# Replacements in a minibinder and their predicted effects

The target is a bacterial dinitrogenase iron-molybdenum cofactor biosynthesis domain-containing protein.

Target sequence: MKVAIPRFAEDVAPCFEHSATIAIFTIKGGRLVDQVDFTVQSREELDRVRLLRDQGVDTLICGGVQDVFEDLLRAAGINVVSWVSGNIADLLERFINGELVPGTGRLGKKTNGASSFDT

Starting minibinder, 79 residues: MKITFEDRPEFGIVAAMLELDDGEKVMAVYNYETKEIERFVYDGFGQFENVILEELLENFSEEQREIIEEFFKLIEEHI

Folding the sequences together gives this model.
Amino acid sequence: MKVAIPRFAEDVAPCFEHSATIAIFTIKGGRLVDQVDFTVQSREELDRVRLLRDQGVDTLICGGVQDVFEDLLRAAGINVVSWVSGNIADLLERFINGELVPGTGRLGKKTNGASSFDT
Amino acid sequence: MKITFEDRPEFGIVAAMLELDDGEKVMAVYNYETKEIERFVYDGFGQFENVILEELLENFSEEQREIIEEFFKLIEEHI
């Protein structure tokens, strides 16, 4: 099983689309057996999705991700655990143990003028 | 508490991460073109596009609000 995590140092990056590095972990028998880091400098939005597909990634664990990319990843058969934060090793351990869930309480896009200016 | 920045000039953004004493992370992405924070992640909550500080803070405890306000101040000093 292969798990991808966009990196910011030793933590999950805040943004899948713009992360400099994506780490791909190979897990066998509930154990981490390999890690390969890919540096992504391309401005093309789909290059990260293609990378995950080409590497045979089963699950993406990430921070922020736009709905369009989440949809593309799921259409490619990649499970997405989004809007999480923290240390990569801790997140990966929680995932292996079946304890990692996506973040909740997303605020989404805000219509700036409507609520704030009316009150 | 430590703050780290990663500039991505090819995307016109900077990623910021504040490490709290308990190891928890507060994360944001600032966009130099729009002059707005376009991503924020803390305590399992996130917001993308048009992050408005006053509205964001409504979702957090008073202690967490102080942390977030300091984080935004440090980001502003960096840019």

All structures and effects here come from comparing computed models of the complex, and none is measured.

## Mutant 1

Q: What does K25R, in the binder's third strand, do to the template, meaning the best design so far?

A: The modelled interface is essentially unchanged, so the template stays. Arginine preserves lysine's packing and salt bridge with target D11, suggesting that either positive side chain serves.

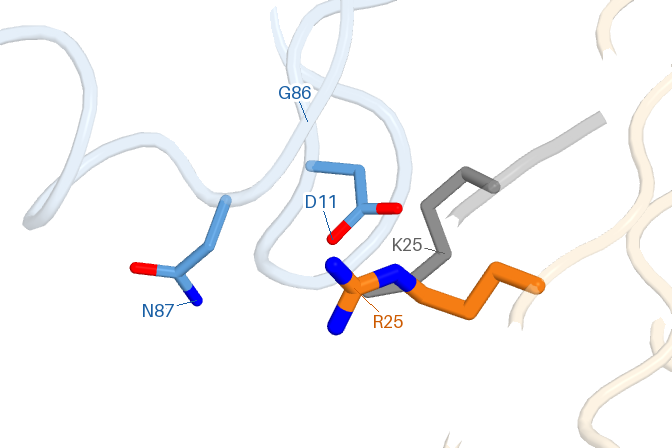
K25R near target D11, with the old side chain gray, the new one orange and target residues blue. Only one of the repeated predictions is pictured each time, with dashes for its possible hydrogen bonds; only those that persist from model to model count as bonds in the text.

## Mutant 2

Q: How does F11L/R39Q fare, in a loop and the fourth strand?

A: It is a poorer predicted binder, with no reliable placement on the target. In the template, F11 lies against target H18 and R43, while R39 touches target C15, G64 and W83 and pairs with E17. Losing the ring, the charge or both could be responsible.

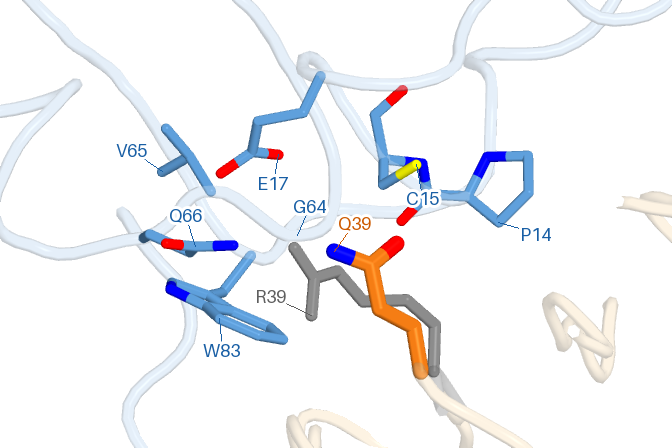
R39Q with target C15, E17, G64 and W83.

## Mutant 3

Q: What follows from R8H/F48L, in the first strand and a loop?

A: The modelled interface deteriorates, and the binder's position becomes uncertain. R8 hydrogen-bonds to the target backbone at H18, S19 and V40, which shorter histidine may not reach. F48 has no stable contact, but its replacement could also contribute.

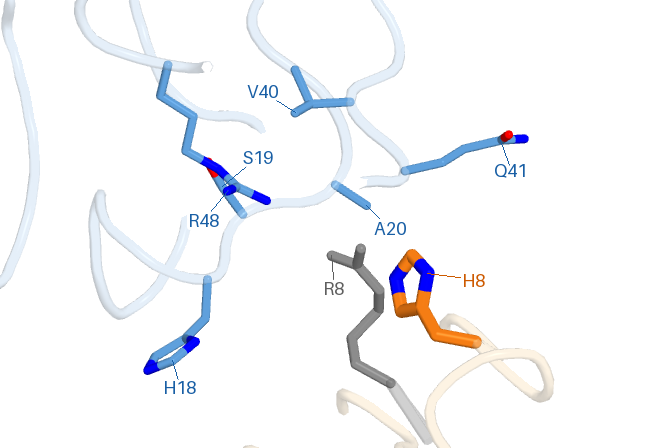
R8H with target H18, S19 and V40.

## Mutant 4

Q: What is the effect of N50T/E55Q, in a loop and the first helix?

A: Predicted binding holds level, and the template stands. Neither position consistently touches the target before or after, although small changes occur elsewhere, including binder F48 meeting target V65 and Q66.

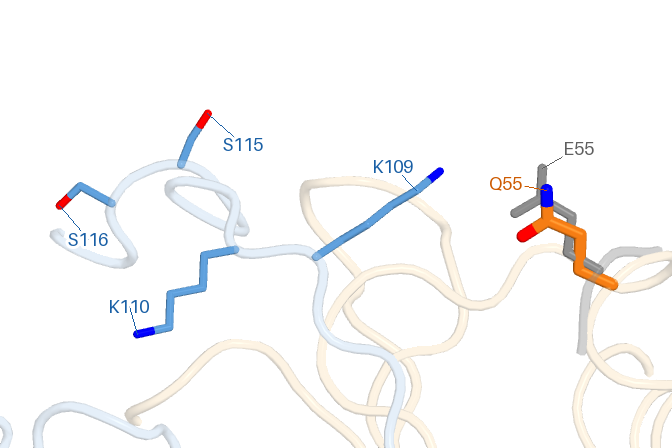
E55Q with target K109, K110, S115 and S116.

## Mutant 5

Q: How does A28G/E38R, in the third and fourth strands, compare?

A: The mutant is a much poorer predicted binder and cannot be placed with confidence. Neither original residue holds a stable target contact, so the contacts offer no explanation. Glycine might destabilize the sheet, or the charge reversal might be unfavorable.

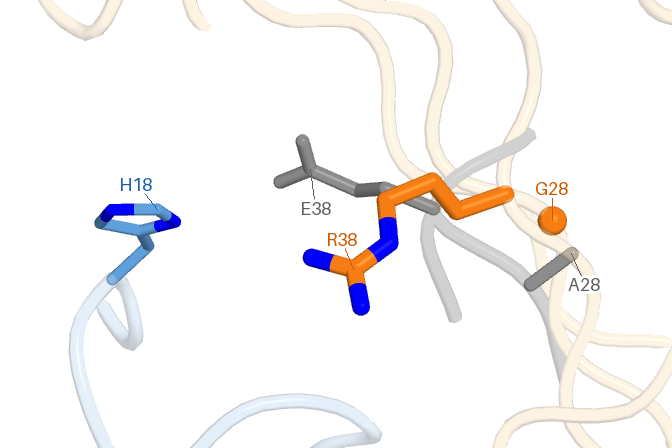
A28G/E38R overlaid on the template's pose, with target H18.

## Mutant 6

Q: What happens with the loop replacement E49L?

A: The modelled interface is comparable, and the template is retained. The binder shifts, and where glutamate had no lasting contact, leucine meets target W83 and forms a backbone-to-backbone hydrogen bond with target R106. New contacts need not bring a net gain.

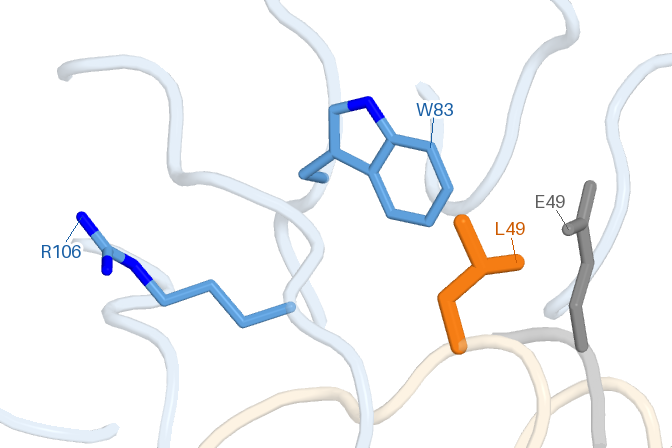
E49L with target W83 and R106, the old binder overlaid on the new pose.

## Mutant 7

Q: What comes of E6I/R8N/F45T, in the first strand and a loop?

A: The modelled interface deteriorates, leaving no dependable pose. In the template, E6 rests on target F8 and F45 has no stable partner. Shortening R8 may again sacrifice its hydrogen bonds to the target backbone, but neither mutant at that position isolates it.

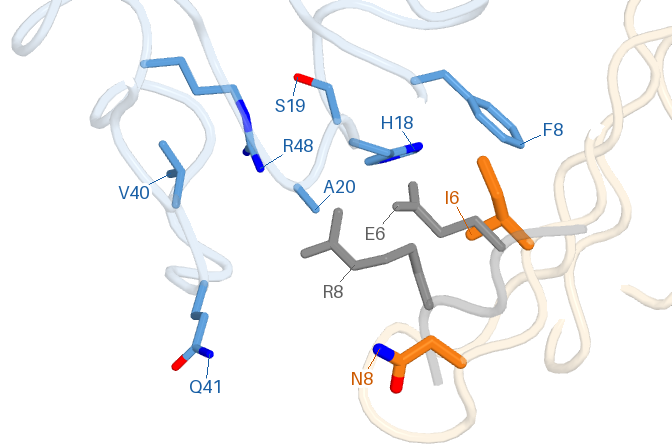
E6I and R8N overlaid on the template's pose, with target F8, H18, S19 and V40.

## Mutant 8

Q: How does the loop respond to G46A?

A: Predicted binding hardly moves, so glycine stays. It grazes target W83, G105 and L107, while alanine only brushes target L107 and G108. A methyl group seems too small to establish packing.

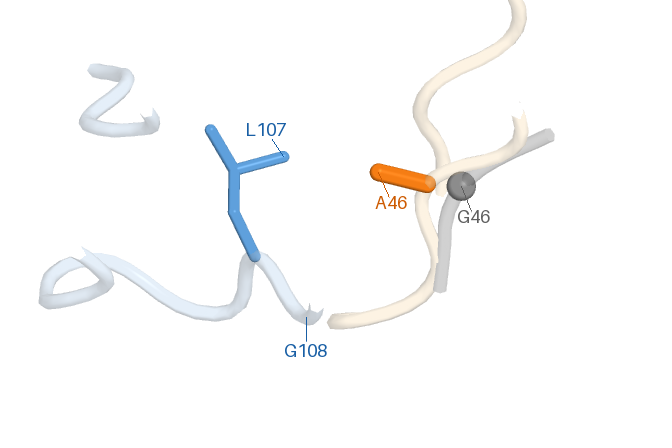
G46A with target L107 and G108, the old binder overlaid on the new pose.

## Mutant 9

Q: What does G46Y/Q47Y/E49R do in the same loop?

A: The modelled interface improves, and this becomes the template. With the binder repositioned, fleeting contacts give way to Y46 packing against target G63 and W83, and Y47 against target L107. R49 finds no stable partner. The rings plausibly fill space along the target surface, though no single replacement can be credited.

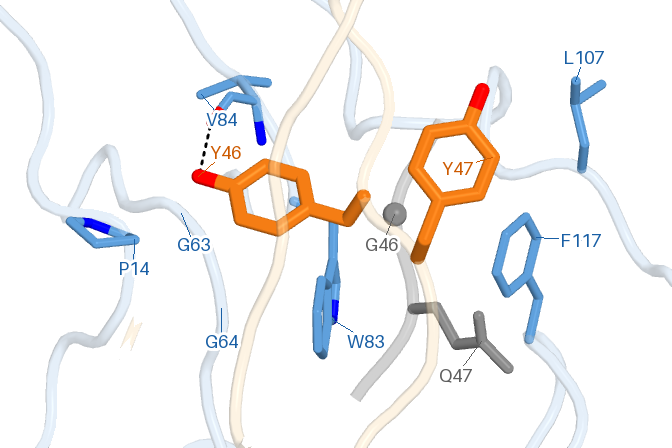
G46Y and Q47Y with target G63, W83 and L107.

## Mutant 10

Q: What is the result of M17E, in the second strand?

A: It is an equivalent predicted binder and is not adopted. Glutamate retains methionine's contact with target F8. It also brings a negative charge near target D11, apparently at little cost.

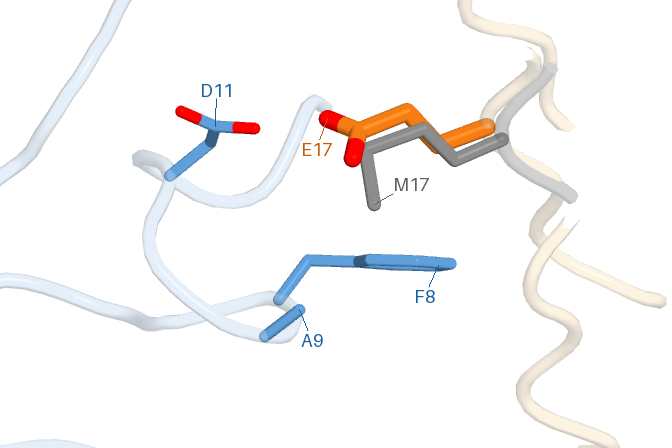
M17E with target F8 and D11.

## Mutant 11

Q: How does A15M/M27Y perform, in the second and third strands?

A: This better predicted binder takes over as the template. The pose shifts, and M15 extends alanine's contact with target F8 to P14 and S19. Y27 keeps methionine's contact with target P14, adds F8 and D11, and hydrogen-bonds to D11. Together, the larger side chains probably cover this patch more fully.

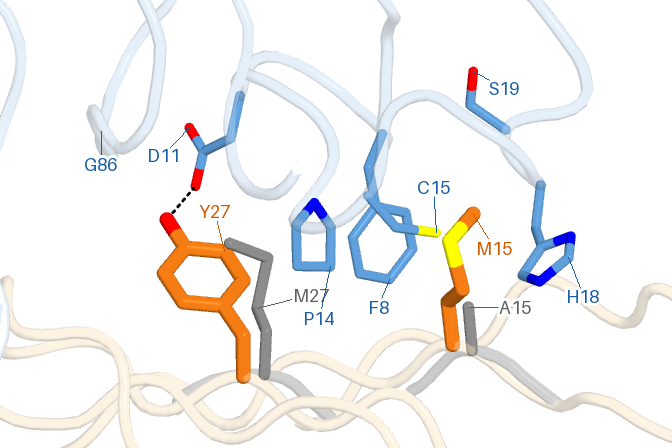
A15M/M27Y with target F8, D11, P14 and S19.

## Mutant 12

Q: What does E55A, in the first helix, change?

A: The modelled interface deteriorates. Neither side chain steadily touches the target, and glutamine was tolerated here alongside N50T. Binder V29 loses target C15 while other contacts form, but these shifts do not clearly explain the result.

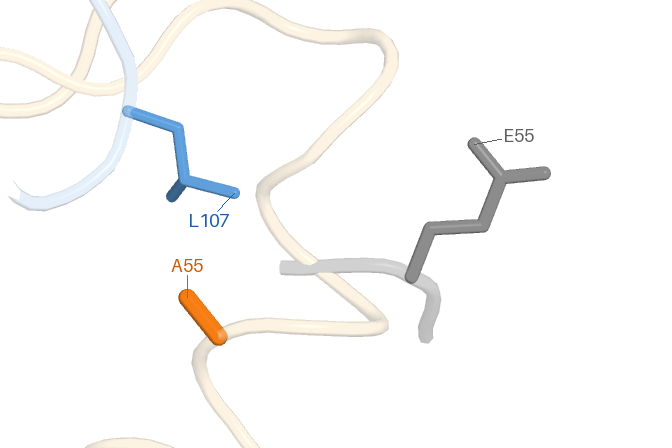
E55A with target L107, the old binder overlaid on the new pose.

## Mutant 13

Q: How does Y27H, in the third strand, compare?

A: It is a far poorer predicted binder. Histidine still touches target P14, but loses tyrosine's packing against target F8 and D11 and its hydrogen bond to D11. The smaller, more polar ring seems unable to span this patch.

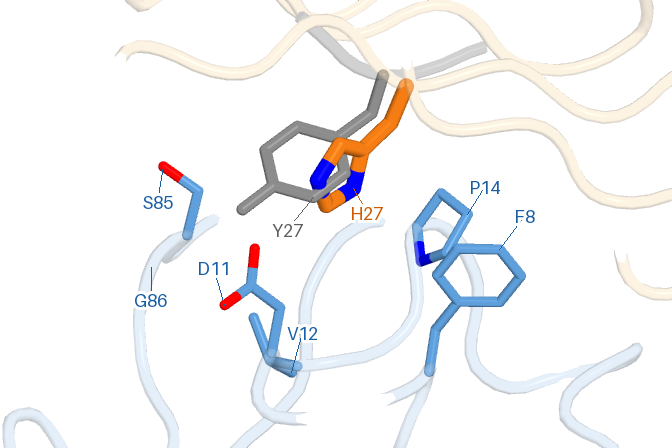
Y27H with target F8, D11 and P14.

## Mutant 14

Q: What happens with T4Y/E6Y/M17Y, across the first two strands?

A: The modelled interface deteriorates sharply, and no convincing pose remains. The original residues all touch target F8, and E6 also hydrogen-bonds to the backbone of target A20. The tyrosines may overcrowd an already occupied surface.

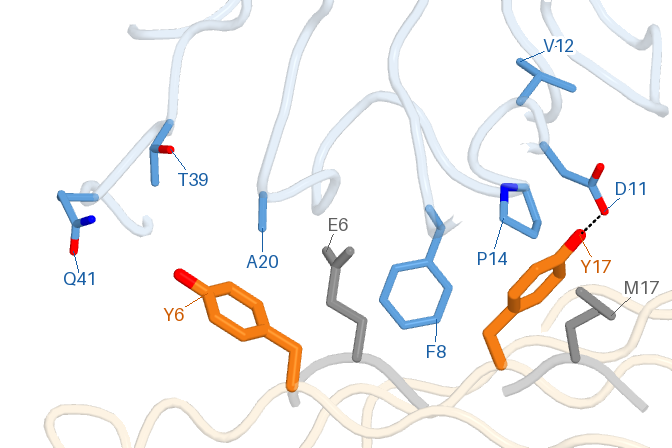
E6Y and M17Y with target F8, D11 and A20.

## Mutant 15

Q: What is the effect of I13M, in the second strand?

A: The modelled interface improves, making this the new template. Isoleucine only skims target H18, whereas methionine settles against it, probably because it is longer and more flexible. Binder E10 and F11 also gain contacts with target Q41 and R48, respectively, though some contacts elsewhere lapse.

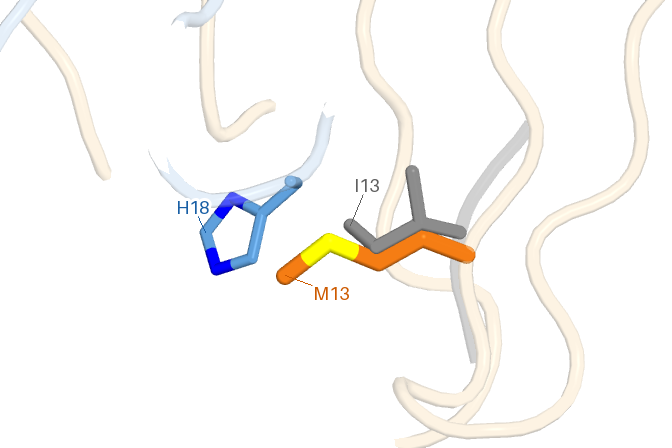
I13M with target H18.

## Mutant 16

Q: How does Y27F/R39W fare, in the third and fourth strands?

A: The result is a poorer predicted binder. F27 loses contact with target F8 and lacks the hydroxyl that bonded to target D11. W39 preserves arginine's packing and adds target V65, but forfeits the salt bridge to target E17. Either polar loss may matter.

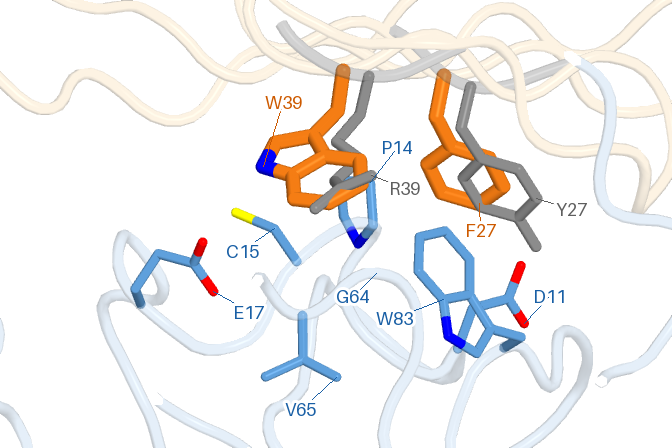
Y27F/R39W with target D11, P14, E17 and V65.

## Mutant 17

Q: What follows from the loop replacements Y46Q/F48D?

A: The modelled interface deteriorates. In the current template, Y46 lies against target P14, G63, G64, W83, V84 and R106, with hydrogen bonds to the V84 and L107 backbone. Glutamine engages only W83. D48 trades phenylalanine's contact with target S116 for W83 and forms a salt bridge to R106, which apparently cannot offset the lost aromatic packing.

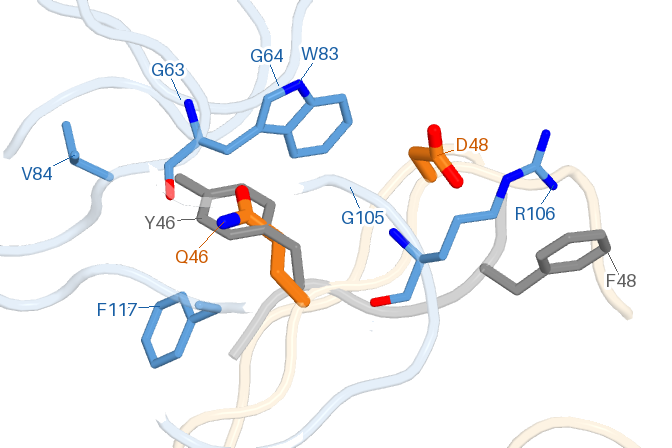
Y46Q/F48D with target G63, G64, W83, V84 and R106.

## Mutant 18

Q: What does E10S/R39E/G44N do, in the loops and fourth strand?

A: Predicted binding is much poorer. The pose shifts, and E39 sets a negative charge beside target E17, where arginine formed a salt bridge. S10 keeps a backbone hydrogen bond to target R43 but loses packing on Q41 and R43, and position 44 remains peripheral. Repulsion is a plausible contributor, though it is not isolated.

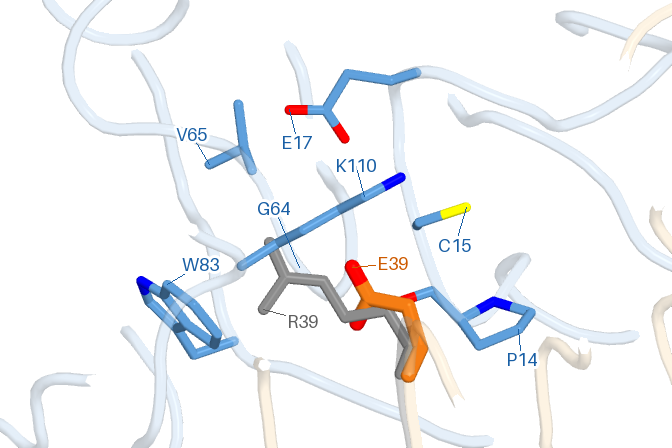
R39E with target C15, E17, G64 and W83.

## What the predictions favor

The best design is mutant 15, which carries I13M/A15M/M27Y/G46Y/Q47Y/E49R. It is a far better predicted binder than the start, with a confidently modelled interface.

Final sequence: MKITFEDRPEFGMVMAMLELDDGEKVYAVYNYETKEIERFVYDGFYYFRNVILEELLENFSEEQREIIEEFFKLIEEHI

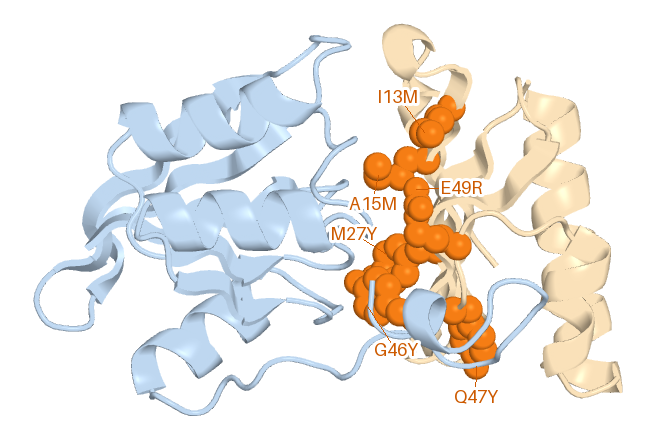
The final complex, with the target pale blue, the binder pale orange and side chains that differ from the start as orange spheres.

The predictions favor a binder sheet that covers target F8, P14 and H18 with flexible methionines at 13 and 15 and tyrosine at 27, whose hydroxyl reaches target D11. Binder F11 adds packing against target H18, R43 and R48. In the loop, an aromatic residue at 46 appears to suit the surface around target G63 and W83, with F48 beside target R106.

They also favor keeping lysine or arginine at binder position 25 for target D11, arginine at 39 for target E17, and arginine at 8 for the target backbone at H18 and V40. The evidence for R8 and R39 comes only from combined replacements.

The models argue against histidine at 27, alanine at 55 and the A28G/E38R pair. They also suggest avoiding a negative charge at 39, stripping the rings from 46 and 48, or crowding target F8 with tyrosines at 4, 6 and 17 together.